Researcher: How does a nanobody grip a surface where greasy aromatic rings sit beside charged glutamates and polar backbone? The target is a DUF952 domain-containing protein from Cytophagales.

Its sequence is: MIYHIVPSTYWATFEDKPAYFSETFEAETFIHCSLQEQVAGVLERYYVGVTGLVLLHIDESKLTSTLLYEPAPHNGELFPHIYGGINREAVVEVTPLS

The starting nanobody is: QVQLVESGGALVQPGGSLRLSCAASGFTYEFLAERWYRQAPGKEREWVAGIYVVIDTTSYEDSVEGRFTISRDDARNTVYLQMNSLKPEDTAVYYCTKKVLDLKRRRVYDYWGQGTQVTVSS

The predicted pose of the binder on its target:
């Protein structure tokens, strides 16, 4: 299971779409994801004081896009990166973060 | 052997037009992004335009939007940059790039061309 942090308002714009693409996908060509133990650190580093976030629970066995584990620039820790859209079937749960 | 070859750079007057080409050969990978960058003398390299295959989108740096158009000819494996209403500040070496996903190696690679000189002289 891997996870993606996204504003609920942005996630809602994909309700009728076959696949989700993150706000940074155009610039980066992948979607940032996290392992369960990495989520808290990502929230602390990048989302301090941000409300209205949801957590997408992604079953990686259902992904249709390529998943790579790549090192983060700040410490070399490996993070899951999805090189393509997240198909709807792979999103098995959506939970509020705040 | 993977190669990107730019062409079409020239000397033109302000208000003129040029079409740059980026011919690719030896690529057997999935393309993630095809982009043009430019570098003027004494300045940092800057992004100009991109095609993003997975989301079927083109985008442009603000100063060229409406004047430049990026396009692709799949049959010739060539990316173009149509540059209209050229200004002296468009003077630079223009580079094409491809970001590719190698499914066998499960790695992402960036390839760059050699560059082509565009000079807009009043």
């Amino acid at each position: 299971m891997i996870y993606h942090i996204v504003p609920s308002t942005y996630w809602a714009t994909f309700e009728d779409k076959p696949a989700y693409f993150s706000e940074t996908f155009e610039a980066e060509t992948f979607i940032h994801c996290s392992l369960q133990e990495q989520v808290a650190g990502v929230l602390e580093r990048y989302y301090v004081g941000v409300t209205g976030l949801v957590l997408l629970h992604i079953d990686e066995s259902k992904l249709t896009s390529t998943l790579l584990y790549e090192p983060a620039p700040h410490n070399g820790e490996l993070f899951p990166h999805i090189y393509g859209g997240i198909n709807r079937e792979a999103v098995v749960e959506v939970t509020p973060l705040s | 052997q993977v190669q990107l070859v730019e062409s079409g750079g020239a000397l033109v007057q302000p208000g003129g037009s040029l079409r740059l080409s980026c011919a690719a050969s030896g690529f057997t990978y999935e393309f993630l992004a095809e982009r043009w960058y430019r570098q003027a003398p004494g300045k940092e390299r800057e992004w100009v335009a991109g095609i993003y295959v997975v989301i079927d989108t083109t985008s442009y740096e603000d100063s060229v939007e409406g004047r430049f158009t990026i396009s692709r000819d799949d049959a010739r494996n060539t990316v173009y940059l149509q540059m209209n209403s050229l200004k002296p500040e468009d003077t630079a070496v223009y580079y094409c790039t491809k970001k590719v996903l190698d499914l066998k190696r499960r790695r992402v690679y960036d390839y760059w061309g050699q560059g082509t000189q565009v000079t807009v002289s009043s």

Modeller: It has to cover the rings while giving partners to any polar groups it takes out of water. All structures and binding effects here come from computation, not measurement. Numbering runs sequentially along each chain, and substitutions are always in the binder.

Researcher: Will S59K with R106D let the binder engage the target more strongly?

Modeller: No, far less strongly, by prediction. In the starting design, S59 in CDR2 hydrogen-bonds to target E26, while R106 in CDR3 bonds to the backbone of target L67 and rests against L68. The variant has no reliable pose, and the two effects cannot be separated.

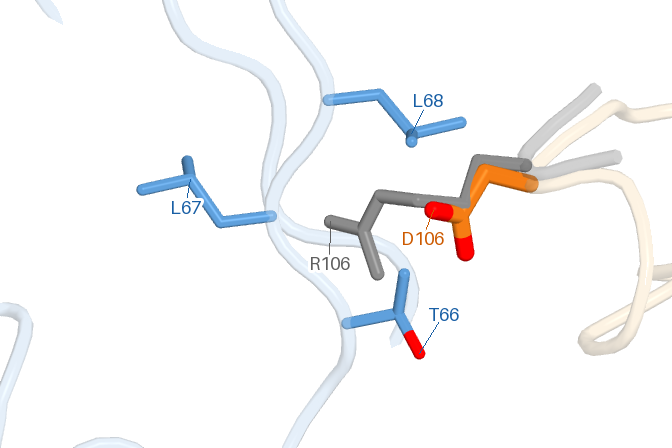
R106D near target T66, L67 and L68, with the old side chain gray, the new one orange and target residues blue. Throughout, dashed lines are the polar contacts of just the one model drawn; the text counts only contacts that most of the models share.

Researcher: Is binding enhanced by V54I with I55L?

Modeller: Yes, predicted binding is enhanced, and both carry forward. These CDR2 residues still lie against target F21 and F25, with position 55 also reaching E26, and binder T57 gains a hydrogen bond to that glutamate. The new shapes may fit the rings better, though neither earns the credit alone.

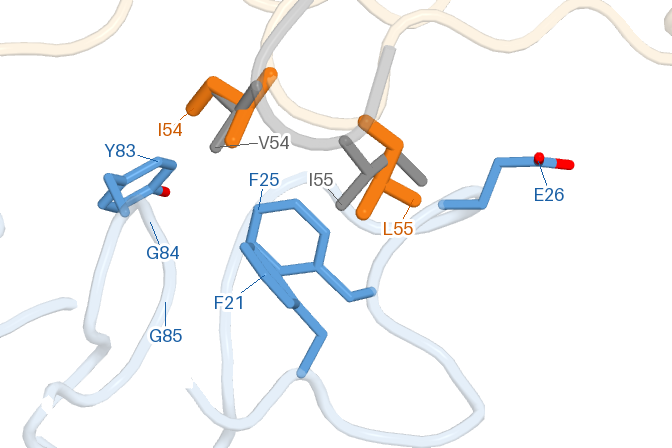
V54I and I55L with target F21, F25, E26, Y83, G84 and G85.

Researcher: True or false: L55S strengthens binding.

Modeller: False; modelled binding gets far weaker. Leucine covers target F21, F25 and E26, whereas serine yields no dependable pose. It is probably too small and polar for that patch.

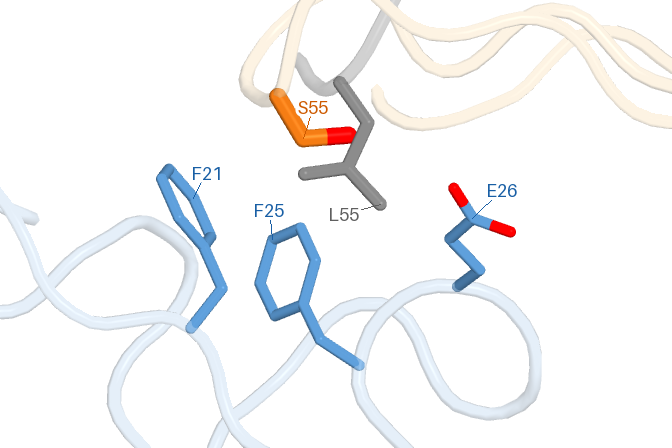
L55S beside target F21, F25 and E26.

Researcher: Does A33L with L55W bring stronger binding than the best design so far?

Modeller: No, predicted binding weakens sharply. A33 in CDR1 only grazes target T29, and L55 sits on the aromatic patch. Enlarging both may crowd the interface, but no trustworthy pose shows where.

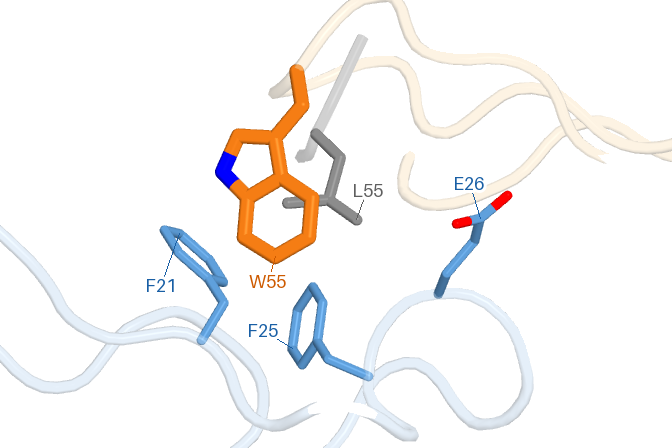
L55W beside target F21, F25 and E26.

Researcher: Is R35N beneficial, detrimental or neutral?

Modeller: Detrimental, in the prediction. R35 in CDR1 hydrogen-bonds to the backbone of target A27. Asparagine, presumably too short, makes no lasting contact, and binder S59 also loses its bond to target E26.

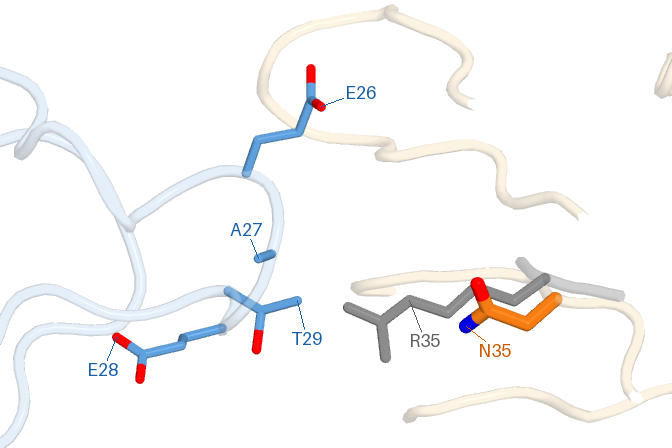
R35N near target E26, A27, E28 and T29.

Researcher: Will L55R make the binder hold on more strongly?

Modeller: No, it is expected to hold less strongly. Arginine still meets target F21 and F25, perhaps through its hydrocarbon stem. Despite the opposite charges, contact with target E26 disappears, as does the bond from binder S59 to that glutamate.

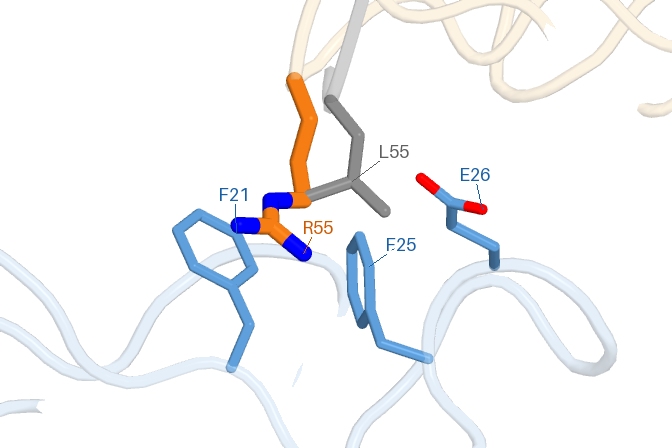
L55R beside target F21, F25 and E26.

Researcher: Does the L55F variant enhance binding?

Modeller: No, computed binding is greatly diminished, with no convincing pose to replace leucine's fit on target F21, F25 and E26. Phenylalanine is hydrophobic too, so shape seems to matter as well.

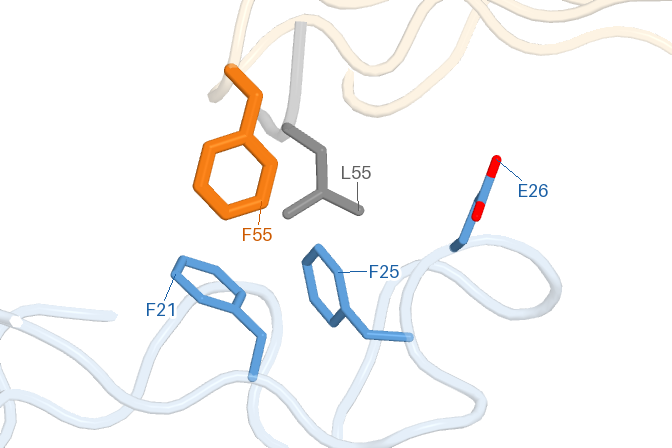
L55F beside target F21, F25 and E26.

Researcher: True or false: L101K improves binding.

Modeller: False; predicted binding gets much weaker. L101 in CDR3 leans on target T66, and the lysine variant cannot be placed reliably. Partly burying a charge there may be costly.

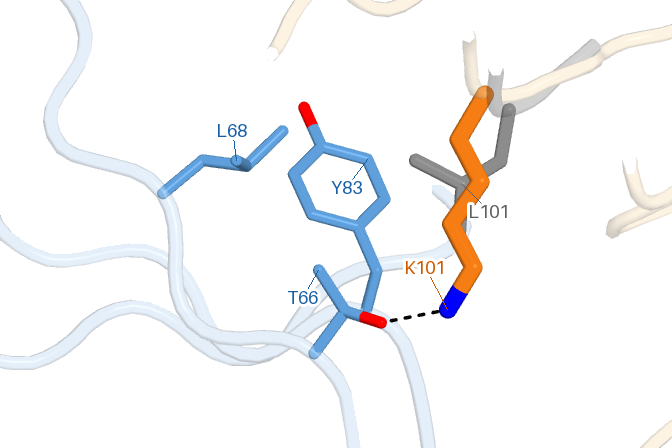
L101K near target T66, L68 and Y83.

Researcher: Does I54W produce stronger binding?

Modeller: No, modelled binding weakens greatly. Isoleucine nestles against target F21 and F25, while tryptophan leaves the pose uncertain. Its double ring is plausibly too large for the space.

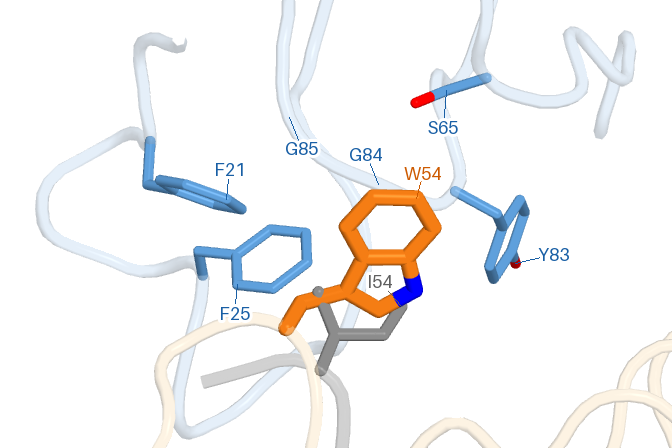
I54W with target F21, F25, S65, Y83, G84 and G85.

Researcher: Which label fits I54L: beneficial, detrimental or neutral?

Modeller: Detrimental, as computed. Leucine keeps target F25 but loses F21. Binder T57 loses its bond to target E26, although binder R35 gains one to that residue's backbone. With size unchanged, the position of the branch appears to count.

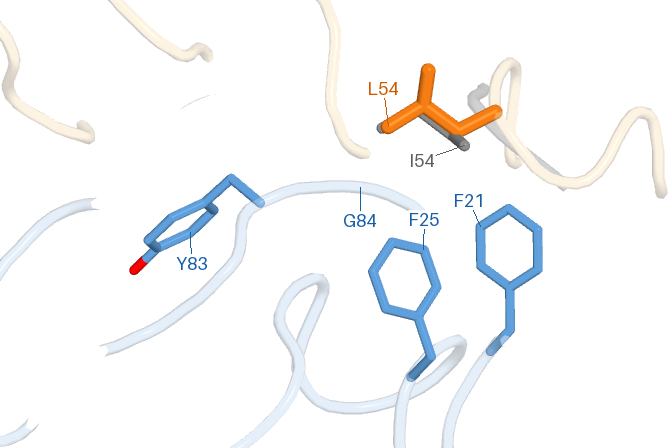
I54L with target F21, F25, Y83 and G84.

Researcher: Will I54T let the binder engage more strongly?

Modeller: No, far less strongly, the prediction says. Threonine still touches target F21 and F25, so the contacts alone do not explain it. It branches like isoleucine, but its hydroxyl may be poorly suited to these nonpolar neighbours.

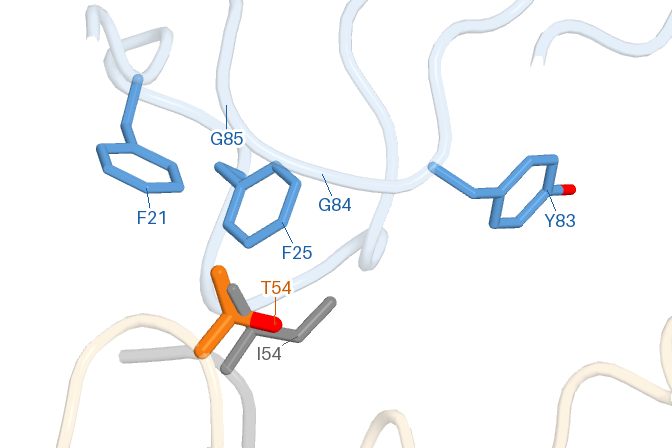
I54T with target F21, F25, Y83, G84 and G85.

Researcher: Is binding enhanced by R106S?

Modeller: No, it is predicted to be much diminished. Serine loses the hydrogen bond to the backbone of target L67 and only brushes L68. Arginine apparently does two jobs, donating a bond with its tip and packing with its stem.

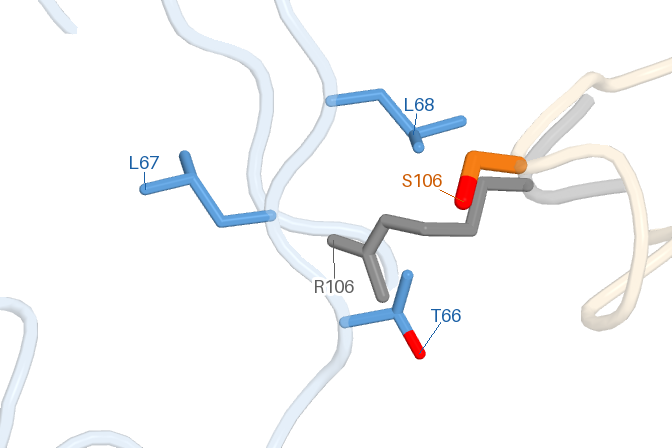
R106S near target T66, L67 and L68.

Researcher: True or false: R35I strengthens binding.

Modeller: False; computed binding falls steeply, and no clear pose emerges. An isoleucine side chain cannot bond to the backbone of target A27. Together with R35N, this suggests a need for both reach and a hydrogen-bond donor.

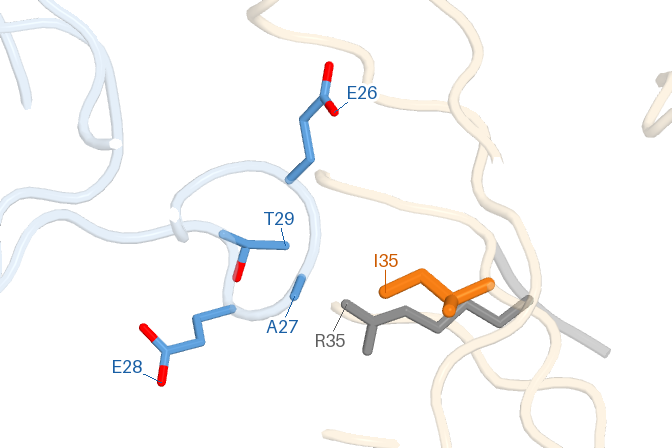
R35I near target E26, A27, E28 and T29.

Researcher: Does Y29G bring stronger binding than the best design so far?

Modeller: Yes, stronger binding is predicted, and it carries forward. Neither tyrosine nor glycine at this CDR1 position keeps steady contact with the target, so contacts offer no explanation. Glycine might let the loop adopt a more comfortable shape.

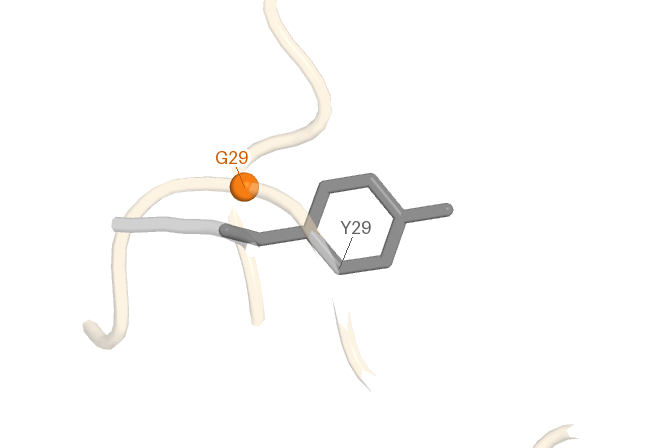
Y29G, with no target residue close enough to be drawn.

Researcher: Is A33L without the tryptophan beneficial, detrimental or neutral?

Modeller: Strongly detrimental, as modelled. Leucine presses on target T29, which alanine hardly reaches, but binder R35 and S59 lose their bonds to target A27 and E26, respectively. The extra bulk may push those partners apart.

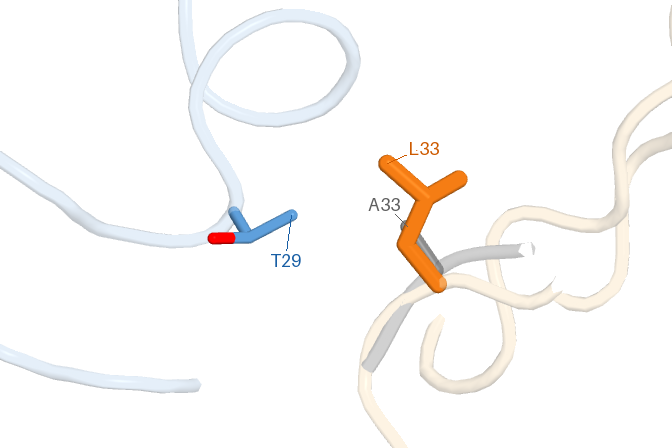
A33L beside target T29.

Researcher: Will L101V give a stronger grip?

Modeller: No, a far weaker one is expected, with no reliable pose. Valine stays hydrophobic but may fall short of target T66. Since lysine also fares badly, both length and nonpolar character probably matter.

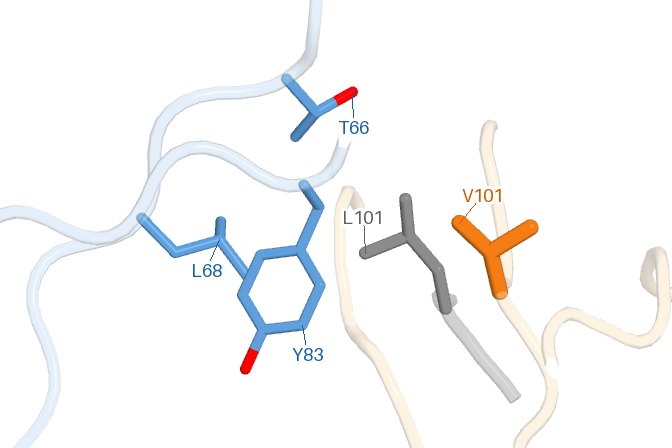
L101V laid onto the earlier design's pose, near target T66, L68 and Y83.

Researcher: Is binding enhanced in the L55D variant?

Modeller: No, predicted binding is severely diminished, and the pose is unresolved. Aspartate would put a negative charge where leucine meets target F21, F25 and E26, likely sacrificing packing and repelling the glutamate.

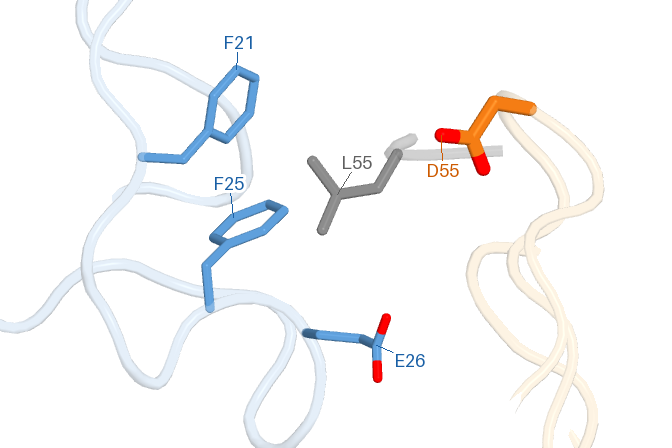
L55D laid onto the earlier design's pose, beside target F21, F25 and E26.

Researcher: True or false: Y52L with R107Y strengthens binding.

Modeller: False; modelled binding gets far weaker. Position 52 in CDR2 keeps target E26 and adds F25, while position 107 in CDR3 skims target L68 either way. However, target E26 loses its contact with binder L55 and its bond to binder T57, and binder K99 loses its bond to target T29. Those losses may outweigh the gain, but neither substitution can be singled out.

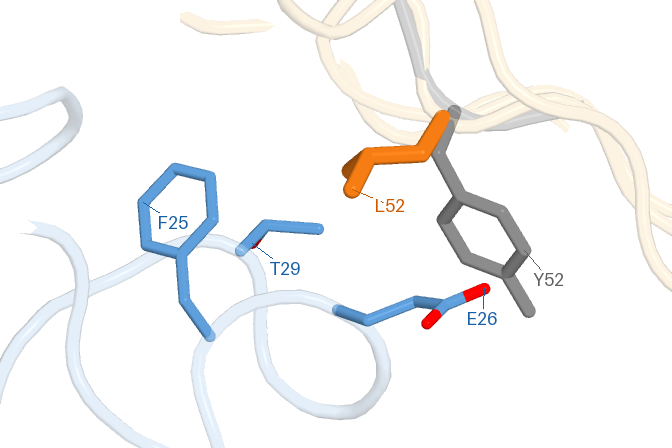
Y52L near target F25, E26 and T29.

Researcher: Does Y52N bring about stronger binding?

Modeller: Yes, stronger binding is predicted, and the substitution stays. Tyrosine simply rests against target E26. Asparagine keeps that contact and hydrogen-bonds to the backbone of target F25 and E26. Its compact amide seems to suit this helical stretch enough to offset the lost bond between binder S59 and target E26.

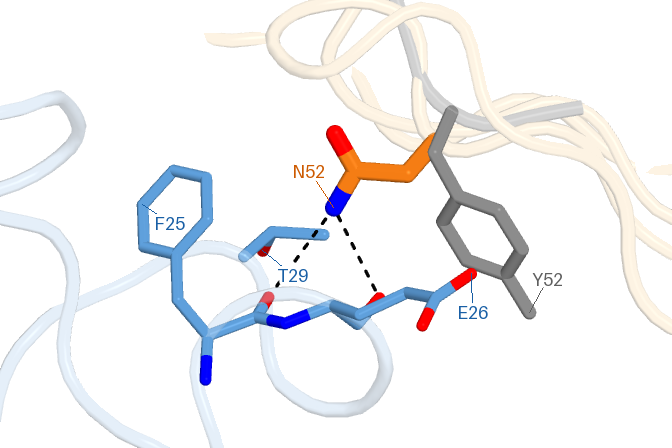
Y52N near target F25, E26 and T29.

Researcher: Which design is best overall?

Modeller: The one carrying Y29G, Y52N, V54I and I55L. It is predicted to bind far better than the start, with a confidently modelled interface.

Its sequence is: QVQLVESGGALVQPGGSLRLSCAASGFTGEFLAERWYRQAPGKEREWVAGINVILDTTSYEDSVEGRFTISRDDARNTVYLQMNSLKPEDTAVYYCTKKVLDLKRRRVYDYWGQGTQVTVSS

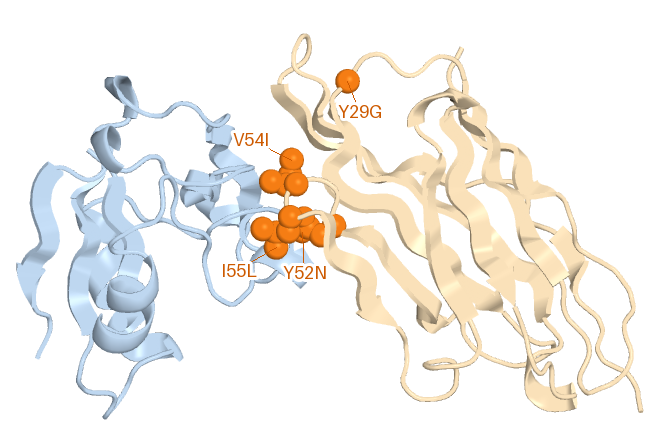
The whole final complex, with the target pale blue, the binder pale orange and side chains that differ from the start as orange spheres.

Researcher: What does this target want from a binder?

Modeller: The predictions favor medium-sized aliphatic side chains over target F21 and F25, specifically isoleucine at binder position 54 and leucine at 55. Around them, they favor well-placed hydrogen bonds: binder N52 to the backbone of target F25 and E26, binder T57 to target E26, and the long binder arginines R35 and R106 to the backbone of target A27 and L67, respectively.

Leucine is also preferred at binder position 101, against target T66. Binder L32, K99 and V108 complete the packing around target T29 and Y83, though no variant probes them. Away from the interface, glycine is favored over tyrosine at binder position 29.

The predictions argue against aromatic or polar replacements at 54 and 55, charges at 55 and 101, bulk at 33, and shorter side chains at 35, 101 and 106. They also suggest weighing any new contact against the hydrogen bonds it may disturb nearby.